# Designing a Minibinder for an Archaeal Phosphopantetheine Adenylyltransferase

The target is phosphopantetheine adenylyltransferase from Archaea, an enzyme of coenzyme A biosynthesis. The chosen site poses a mixed chemical problem: valine, proline and aromatic side chains offer greasy surface, but charged groups of both signs sit among them. A binder must cover the first without leaving the second poorly matched. All structures and binding outcomes described here were computed, not measured.

Target sequence: MQRVCMGGTFDLFHKGHEVLIQTALEVSDQVLIGLTTDERADKGRTGSLITPYGKRKDRLEDWLKSQRVEHRVEIVPLNDDWGPAALGKEFEGIIVSQETEDMALALNQVREEKGIDKLKIIVVPMVQAYDGHRISSSRIRNGEINSEGFRT

Starting binder sequence: NEDDDLIQIILRMRTKLFEDFDQAMAELDLDEEKAEELLRLQDEMHKDVLQMLREVRENGDGMDEEEREEIMKEFKKFRDKFIKILKSL

Predicted complex (target, then binder):
């Protein structure tokens, strides 16, 4: 593919995020990342502190530079609506996890209503820690695992 | 197209093998050394999958039956290594 999109919070960047982005970069030439704003990232969360958008973006950009792929990725803020770029006719696919697949189905309904081709949905498996449970930002925040999924 | 179909096959097979790794790690009382060995094998498989996806994308026109069989052989190789680690318990 030439262009795909994906969205996420990317808080406490970990191996699961790496697998997701690495997969996107191997199936497409260019990737648009919708990085959730602080307002959207706070929805549905109880009592947790998330890293501010600017710091989440900086960490993501630093990782992309370390992989030498930053020129293939555009990062845009993602609020309550899919951004105008995600409705672009140039996008061929969307990269999701099993937890976010429903968001891609909803986006394809909106695209169909607007007469825009549906995106190919590419589901990337959740990455697990040493104990067989997924790596998550809350587990890293709680000190249960490190960013690679090993015991701390 | 045919490249997209093969990409989905590769990703689905990765998902299935990841699920097998997850099941083993959750259900087997593995010591730390064996858990780390399985996670290293999982990472090796992920890197090989990235190379397979790159080759499919760079070759352009989709793969023939022989190429599809080679992909299946690679996933079988990873499953055999996984089983070997489990048998060494």
């Amino acid at each position: 593919m030439q262009r795909v999109c994906m969205g996420g919070t990317f808080d406490l960047f970990h191996k699961g995020h790496e697998v997701l982005i690495q997969t996107a970069l191997e199936v497409s030439d260019q990737v648009l990342i919708g990085l959730t704003t602080d307002e959207r990232a706070d929805k549905g969360r109880t009592g947790s502190l998330i890293t501010p958008y600017g710091k989440r973006k900086d960490r993501l950009e630093d990782w992309l530079k370390s992989q030498r792929v930053e020129h293939r990725v555009e990062i845009v803020p993602l609020n309550d609506d899919w951004g105008p770029a995600a409705l672009g006719k140039e996008f061929e696919g969307i990269i999701v996890s099993q937890e976010t697949e429903d968001m891609a189905l909803a986006l394809n309904q909106v695209r169909e209503e607007k007469g825009i081709d549906k995106l190919k949905i590419i589901v990337v498996p959740m990455v697990q820690a040493y104990d067989g449970h997924r790596i998550s930002s809350s587990r890293i925040r709680n000190g249960e695992i490190n960013s690679e999924g090993f015991r701390t | 197209n045919e490249d997209d179909d093969l990409i989905q096959i590769i990703l689905r097979m990765r998902t299935k093998l990841f699920e097998d790794f997850d099941q083993a790690m959750a259900e087997l009382d593995l010591d730390e050394e064996k858990a780390e060995e399985l996670l290293r094998l999982q990472d090796e498989m992920h890197k090989d999958v990235l190379q397979m996806l790159r080759e499919v994308r760079e070759n352009g026109d989709g793969m023939d039956e022989e190429e599809r069989e080679e992909i299946m052989k690679e996933f079988k190789k990873f499953r055999d290594k996984f089983i070997k680690i489990l048998k060494s318990l």

## The starting interface

Two binder helices carried most of the modelled contacts. On helix 1, Phe18 lay against the target's Pro125 and Met25 sat by its Tyr130. On helix 2, Leu39 covered the target's Tyr130 and Phe150, His46 met Val19 and Gln22, and Arg54 and Arg57 paired with the acidic Glu26. This was the first lead.

## Phe150 and the Val19–Glu26 face

The first variant carried one substitution, glutamate 36 to histidine, on helix 2. Its predicted binding was stronger, and it became the current lead. Both side chains rested on the target's Phe150. A plausible reason is that histidine's aromatic ring suits that aromatic neighbor better than a carboxylate does.

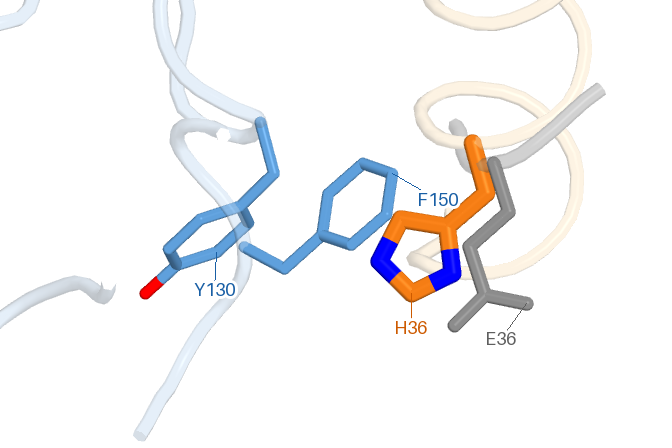
Glutamate 36 to histidine, with the old side chain in gray, the new one in orange and the target's Tyr130 and Phe150 in blue. These views use one predicted model apiece and draw its polar contacts as dashes; the text follows the consensus of the predictions, so the two can differ.

The next variant paired histidine 46 to arginine with leucine 50 to glutamine, both on helix 2. The modelled interaction became much weaker, so the lead stood. Before the change, His46 touched the target's Val19 and hydrogen-bonded to Gln22, while Leu50 covered Gln22 and Glu26. The new side chains were placed too uncertainly to interpret, so neither the cause nor the share of each substitution can be read from this pair.

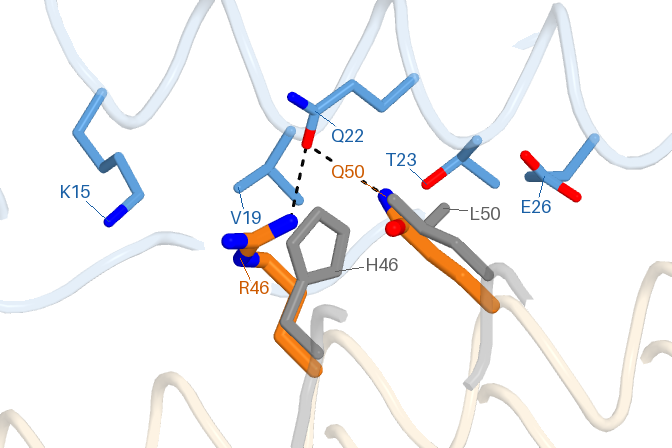
Histidine 46 to arginine and leucine 50 to glutamine, near the target's Lys15, Val19, Gln22, Thr23 and Glu26.

## The binder's loop and the Gly132 edge

Aspartate 29 to lysine reversed a charge in the loop between helices 1 and 2. The variant was more likely to bind, by the model, and replaced the lead. Neither side chain held a steady contact with the target. Elsewhere, the binder's Arg57 gained contact with the target's Ser28 but lost a hydrogen bond to the backbone of Leu25, and the binder's Asp22 lost one to Gln128. These mixed shifts do not explain the gain.

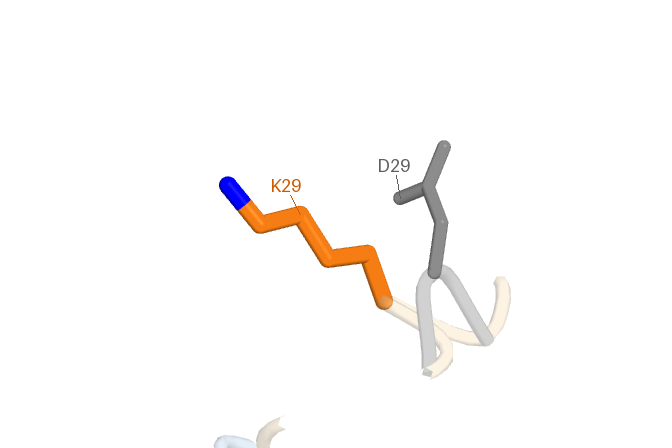
Aspartate 29 to lysine, with no target residue close enough to be drawn.

Two substitutions then came together: alanine 26 to valine on helix 1 and glutamine 42 to asparagine on helix 2. Predicted binding was far weaker, and the variant was dropped. Yet valine settled against the target's Gly132, which alanine had only grazed, and Asn42 hydrogen-bonded to the target's Gln128. The added contacts do not account for the loss. Crowding by the larger valine is possible, but the pair cannot be separated.

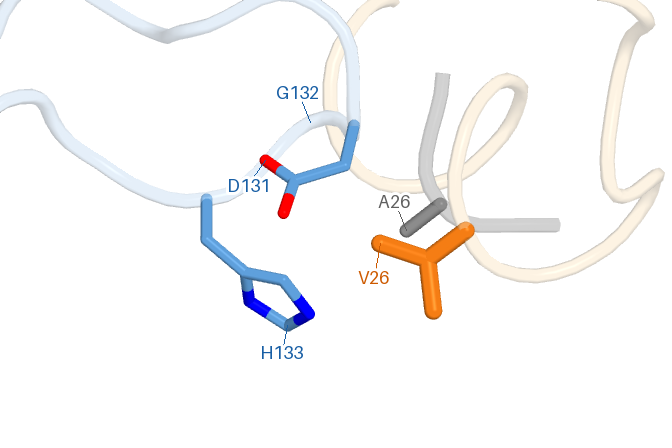
Alanine 26 to valine, near the target's Asp131, Gly132 and His133.

Alanine 35 to glycine, on helix 2, removed a single methyl group. The model saw essentially no change in binding, and the current lead was kept. Ala35 had rested on the target's Tyr130, which glycine scarcely reached, while the binder's His36 moved into contact with the same tyrosine. That new contact may have offset the lost one.

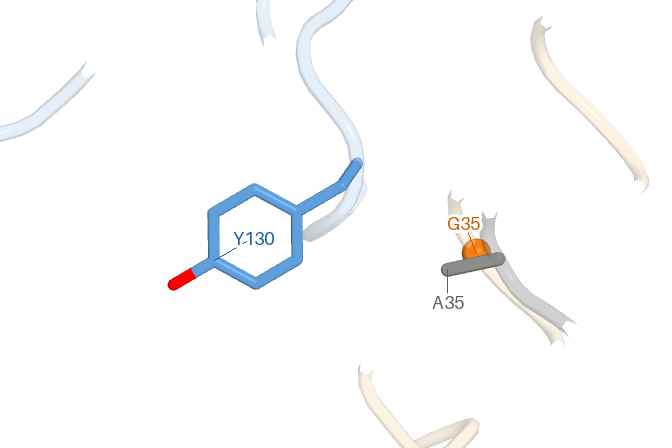
Alanine 35 to glycine, beside the target's Tyr130.

## From Thr23 to Lys15

Three substitutions followed in one variant: arginine 14 to lysine and methionine 25 to aspartate on helix 1, and arginine 57 to lysine on helix 2. It was less likely to bind, by the model, and was not carried forward. Lys14 lost arginine's hydrogen bond to the target's Thr23 but touched Pro125. Lys57 kept the salt bridge to the target's Asp29. Asp25 made only glancing contact with the target's Asp131 and Gly132. Placing an acid near Asp131 may have hurt, though no one substitution can be blamed.

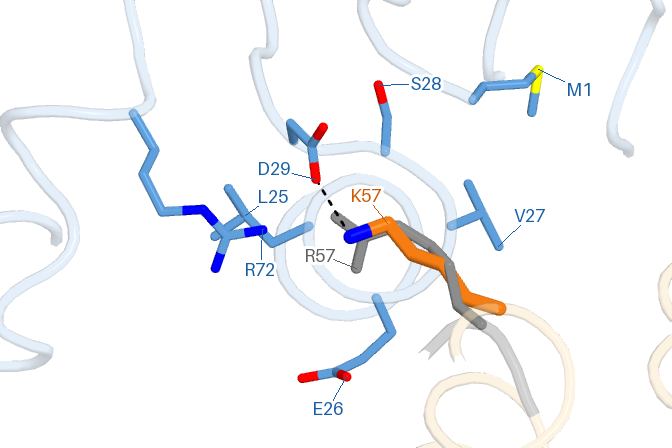
Arginine 57 to lysine, near the target's Met1, Leu25, Glu26, Val27, Ser28, Asp29 and Arg72.

The next pair was aspartate 22 to tyrosine on helix 1 and aspartate 43 to histidine on helix 2. Predicted binding was about level with the lead, which stayed in place. Tyr22 kept contact with the target's Gln128 and added Gly132. His43 gave up a salt bridge with the target's Lys15 but still touched it, and also reached Glu148 and Phe150. Losing the ion pair may have been balanced by this wider contact.

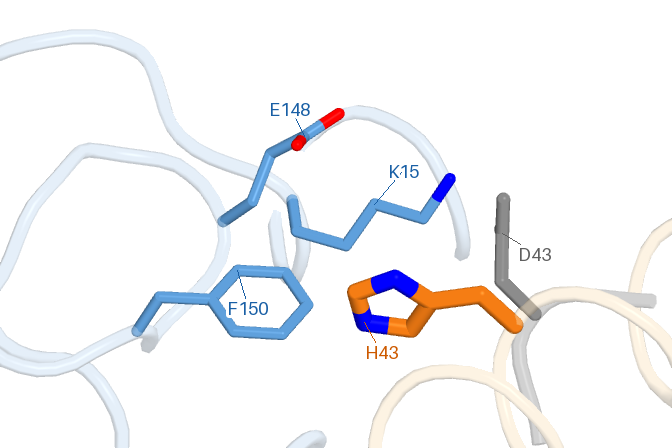
Aspartate 43 to histidine, near the target's Lys15, Glu148 and Phe150.

Arginine 14 to threonine, tested alone, shortened a helix 1 side chain and removed its charge. The modelled interaction was practically unchanged, so the lead remained. The hydrogen bond to the target's Thr23 disappeared and Thr14 rested on Pro125 instead. It seems that the arginine's hydrogen bond was not worth much here.

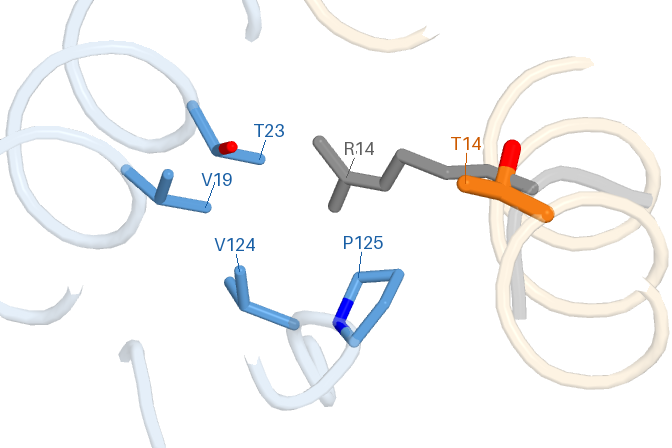
Arginine 14 to threonine, near the target's Val19, Thr23, Val124 and Pro125.

Aspartate 43 to histidine returned, now joined by methionine 25 to leucine on helix 1. This variant's predicted binding was stronger, making it the current lead. Met25 had only skimmed the loop around the target's Tyr130; Leu25 packed against that tyrosine. His43 again reached Lys15, Glu148 and Phe150, and the binder's His36 hydrogen-bonded to the backbone of the target's Arg151. Leucine's greasy contact with Tyr130 may have helped, but its effect was not isolated.

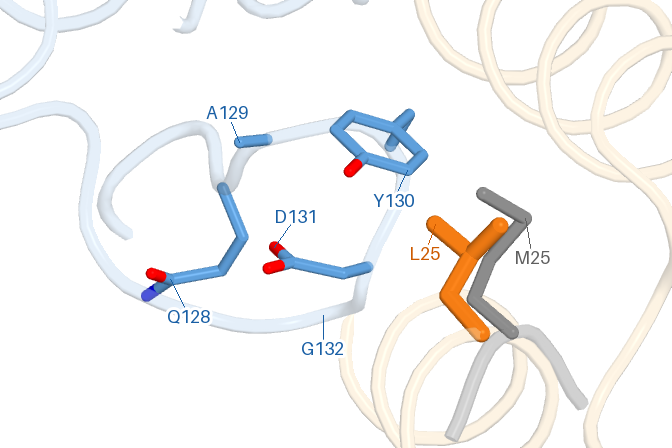
Methionine 25 to leucine, near the target's Gln128, Ala129, Tyr130, Asp131 and Gly132.

## Around Val19 and Gln22

Leucine 50 to phenylalanine enlarged a hydrophobic side chain on helix 2. The modelled interaction got weaker, and the lead was retained. Leu50 had covered the target's Gln22 and Glu26; Phe50 touched those and also Val19 and Thr23. Meanwhile, the binder's His46 lost its hydrogen bond to Gln22. The bulkier ring may have disturbed its surroundings, so more contact did not mean better predicted binding.

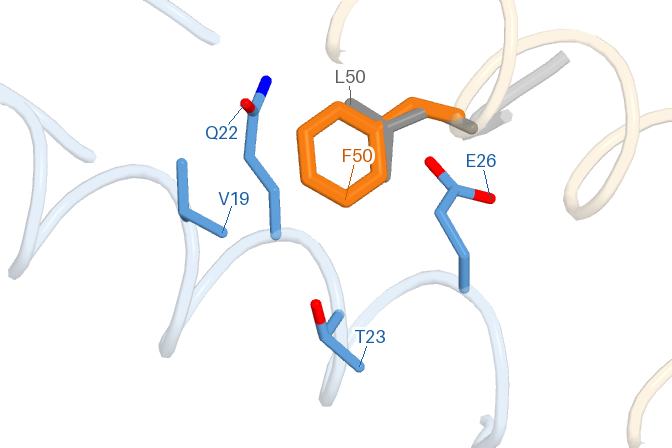
Leucine 50 to phenylalanine, near the target's Val19, Gln22, Thr23 and Glu26.

At the neighboring position, histidine 46 to phenylalanine swapped one aromatic ring for a nonpolar one. The variant was much less likely to bind, by the model, and was set aside. Phe46 still rested on the target's Val19 but could not keep the hydrogen bond to Gln22, and the binder's Arg54 lost its salt bridge with Glu26. One inference is that this partly polar spot disfavors a wholly greasy side chain.

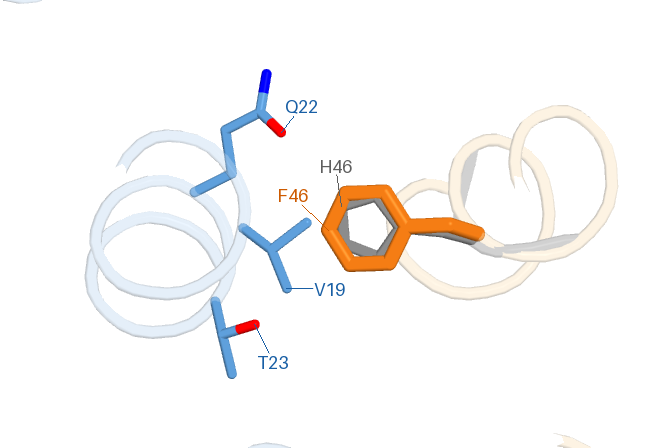
Histidine 46 to phenylalanine, near the target's Val19, Gln22 and Thr23.

Histidine 46 to asparagine kept a polar group but gave up the ring. Predicted binding held steady, and the lead did not change. Asn46 touched the target's Val19 without the hydrogen bond to Gln22. Since that bond was lost here at no clear cost, its absence alone probably does not explain the phenylalanine result. Retained polarity may matter more.

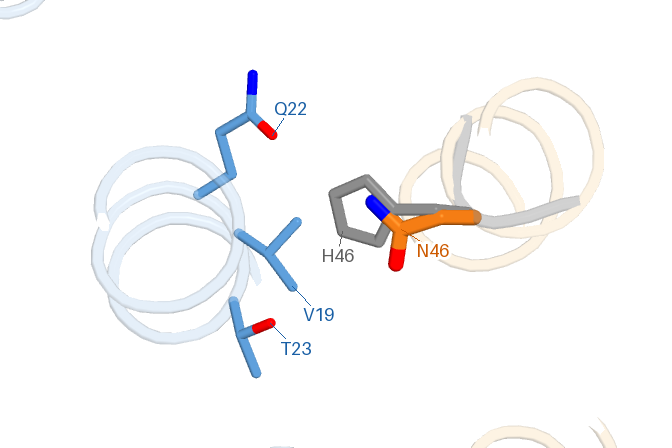
Histidine 46 to asparagine, near the target's Val19, Gln22 and Thr23.

## From Pro125 to Arg151 and Val127

Another variant combined aspartate 5 to glycine in the N-terminal loop, phenylalanine 18 to valine on helix 1 and leucine 50 to valine on helix 2. By the model it was more likely to bind, and it became the current lead. Position 5 had no steady target contact before or after. Val18 still lay on the target's Pro125, and Val50 still covered Gln22 and Glu26. The smaller side chains may simply fit well, but the three contributions remain entangled.

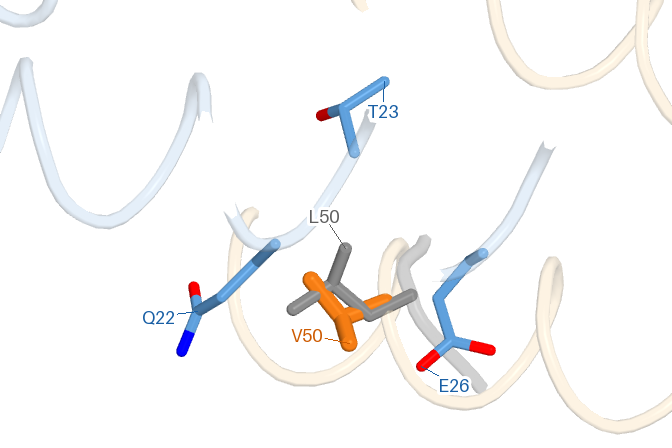
Leucine 50 to valine, near the target's Gln22, Thr23 and Glu26.

Histidine 36 to valine revisited the position opposite the target's Phe150. Predicted binding was weaker, so the lead was unchanged. His36 had touched Tyr130, Phe150 and Arg151 and hydrogen-bonded to the backbone of Arg151; Val36 kept only Phe150. Losing both the aromatic ring and its polar contact is a likely reason.

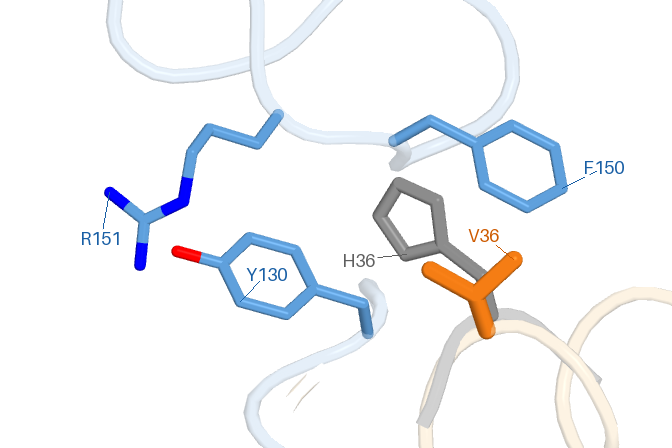
Histidine 36 to valine, near the target's Tyr130, Phe150 and Arg151.

Histidine 46 to phenylalanine was then tried again, in the new background. The modelled interaction was again far weaker, and the lead was kept. Both side chains touched the target's Val19 and Val127, and this time there was no hydrogen bond to Gln22 to lose. The contacts therefore do not explain the drop, although it still fits a preference for polarity here.

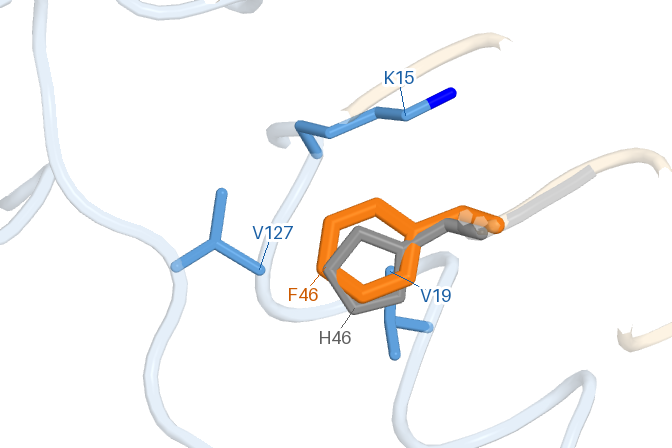
Histidine 46 to phenylalanine, near the target's Lys15, Val19 and Val127.

## The final complex

The best design overall was the variant that joined glycine 5, valine 18 and valine 50 to the earlier histidine 36, lysine 29, leucine 25 and histidine 43. Its predicted binding was far stronger than that of the starting design.

Final binder sequence: NEDDGLIQIILRMRTKLVEDFDQALAELKLDEEKAHELLRLQHEMHKDVVQMLREVRENGDGMDEEEREEIMKEFKKFRDKFIKILKSL

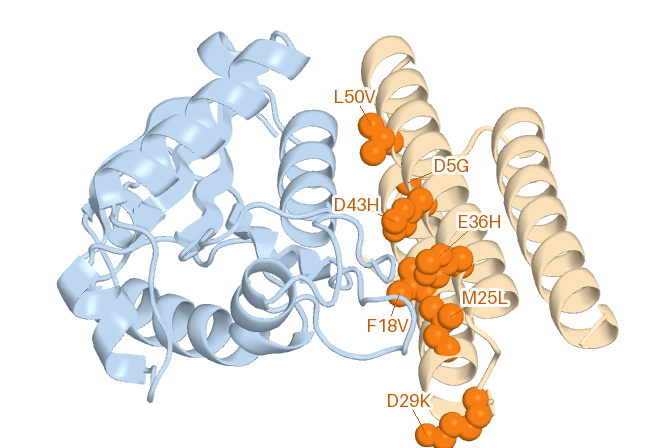
The whole final complex, with the target in pale blue, the binder in pale orange and the side chains that differ from the start as orange spheres.

## What this site favors in a binder

The predictions favor histidine at binder position 36, where it meets the target's Tyr130, Phe150 and Arg151; glutamate and valine both fared worse. Position 46, by Val19, favors a polar, uncharged side chain: histidine and asparagine were about equal, while phenylalanine failed in two backgrounds. Arginine there was tested only alongside another change.

Position 50, over Gln22 and Glu26, favors a compact aliphatic side chain. Phenylalanine was worse despite touching more, and valine's apparent benefit came in a group. At position 25, leucine against Tyr130 looks promising and aspartate looks risky, though neither was tested alone. Histidine 43 is a reasonable partner for Lys15, Glu148 and Phe150, with the same caution.

Positions 14 and 35 appear tolerant, since threonine and glycine there changed little. Lysine 29 was favored over aspartate without touching the target, a reminder that contacts do not capture everything. In the final model, Arg54 and Arg57 pair with the target's Glu26 and Glu32 pairs with Arg151; these charge matches are sensible to keep, but were not tested individually. What the predictions advise against is extra bulk at position 50, a purely greasy ring at position 46, and judging a substitution by added contact alone.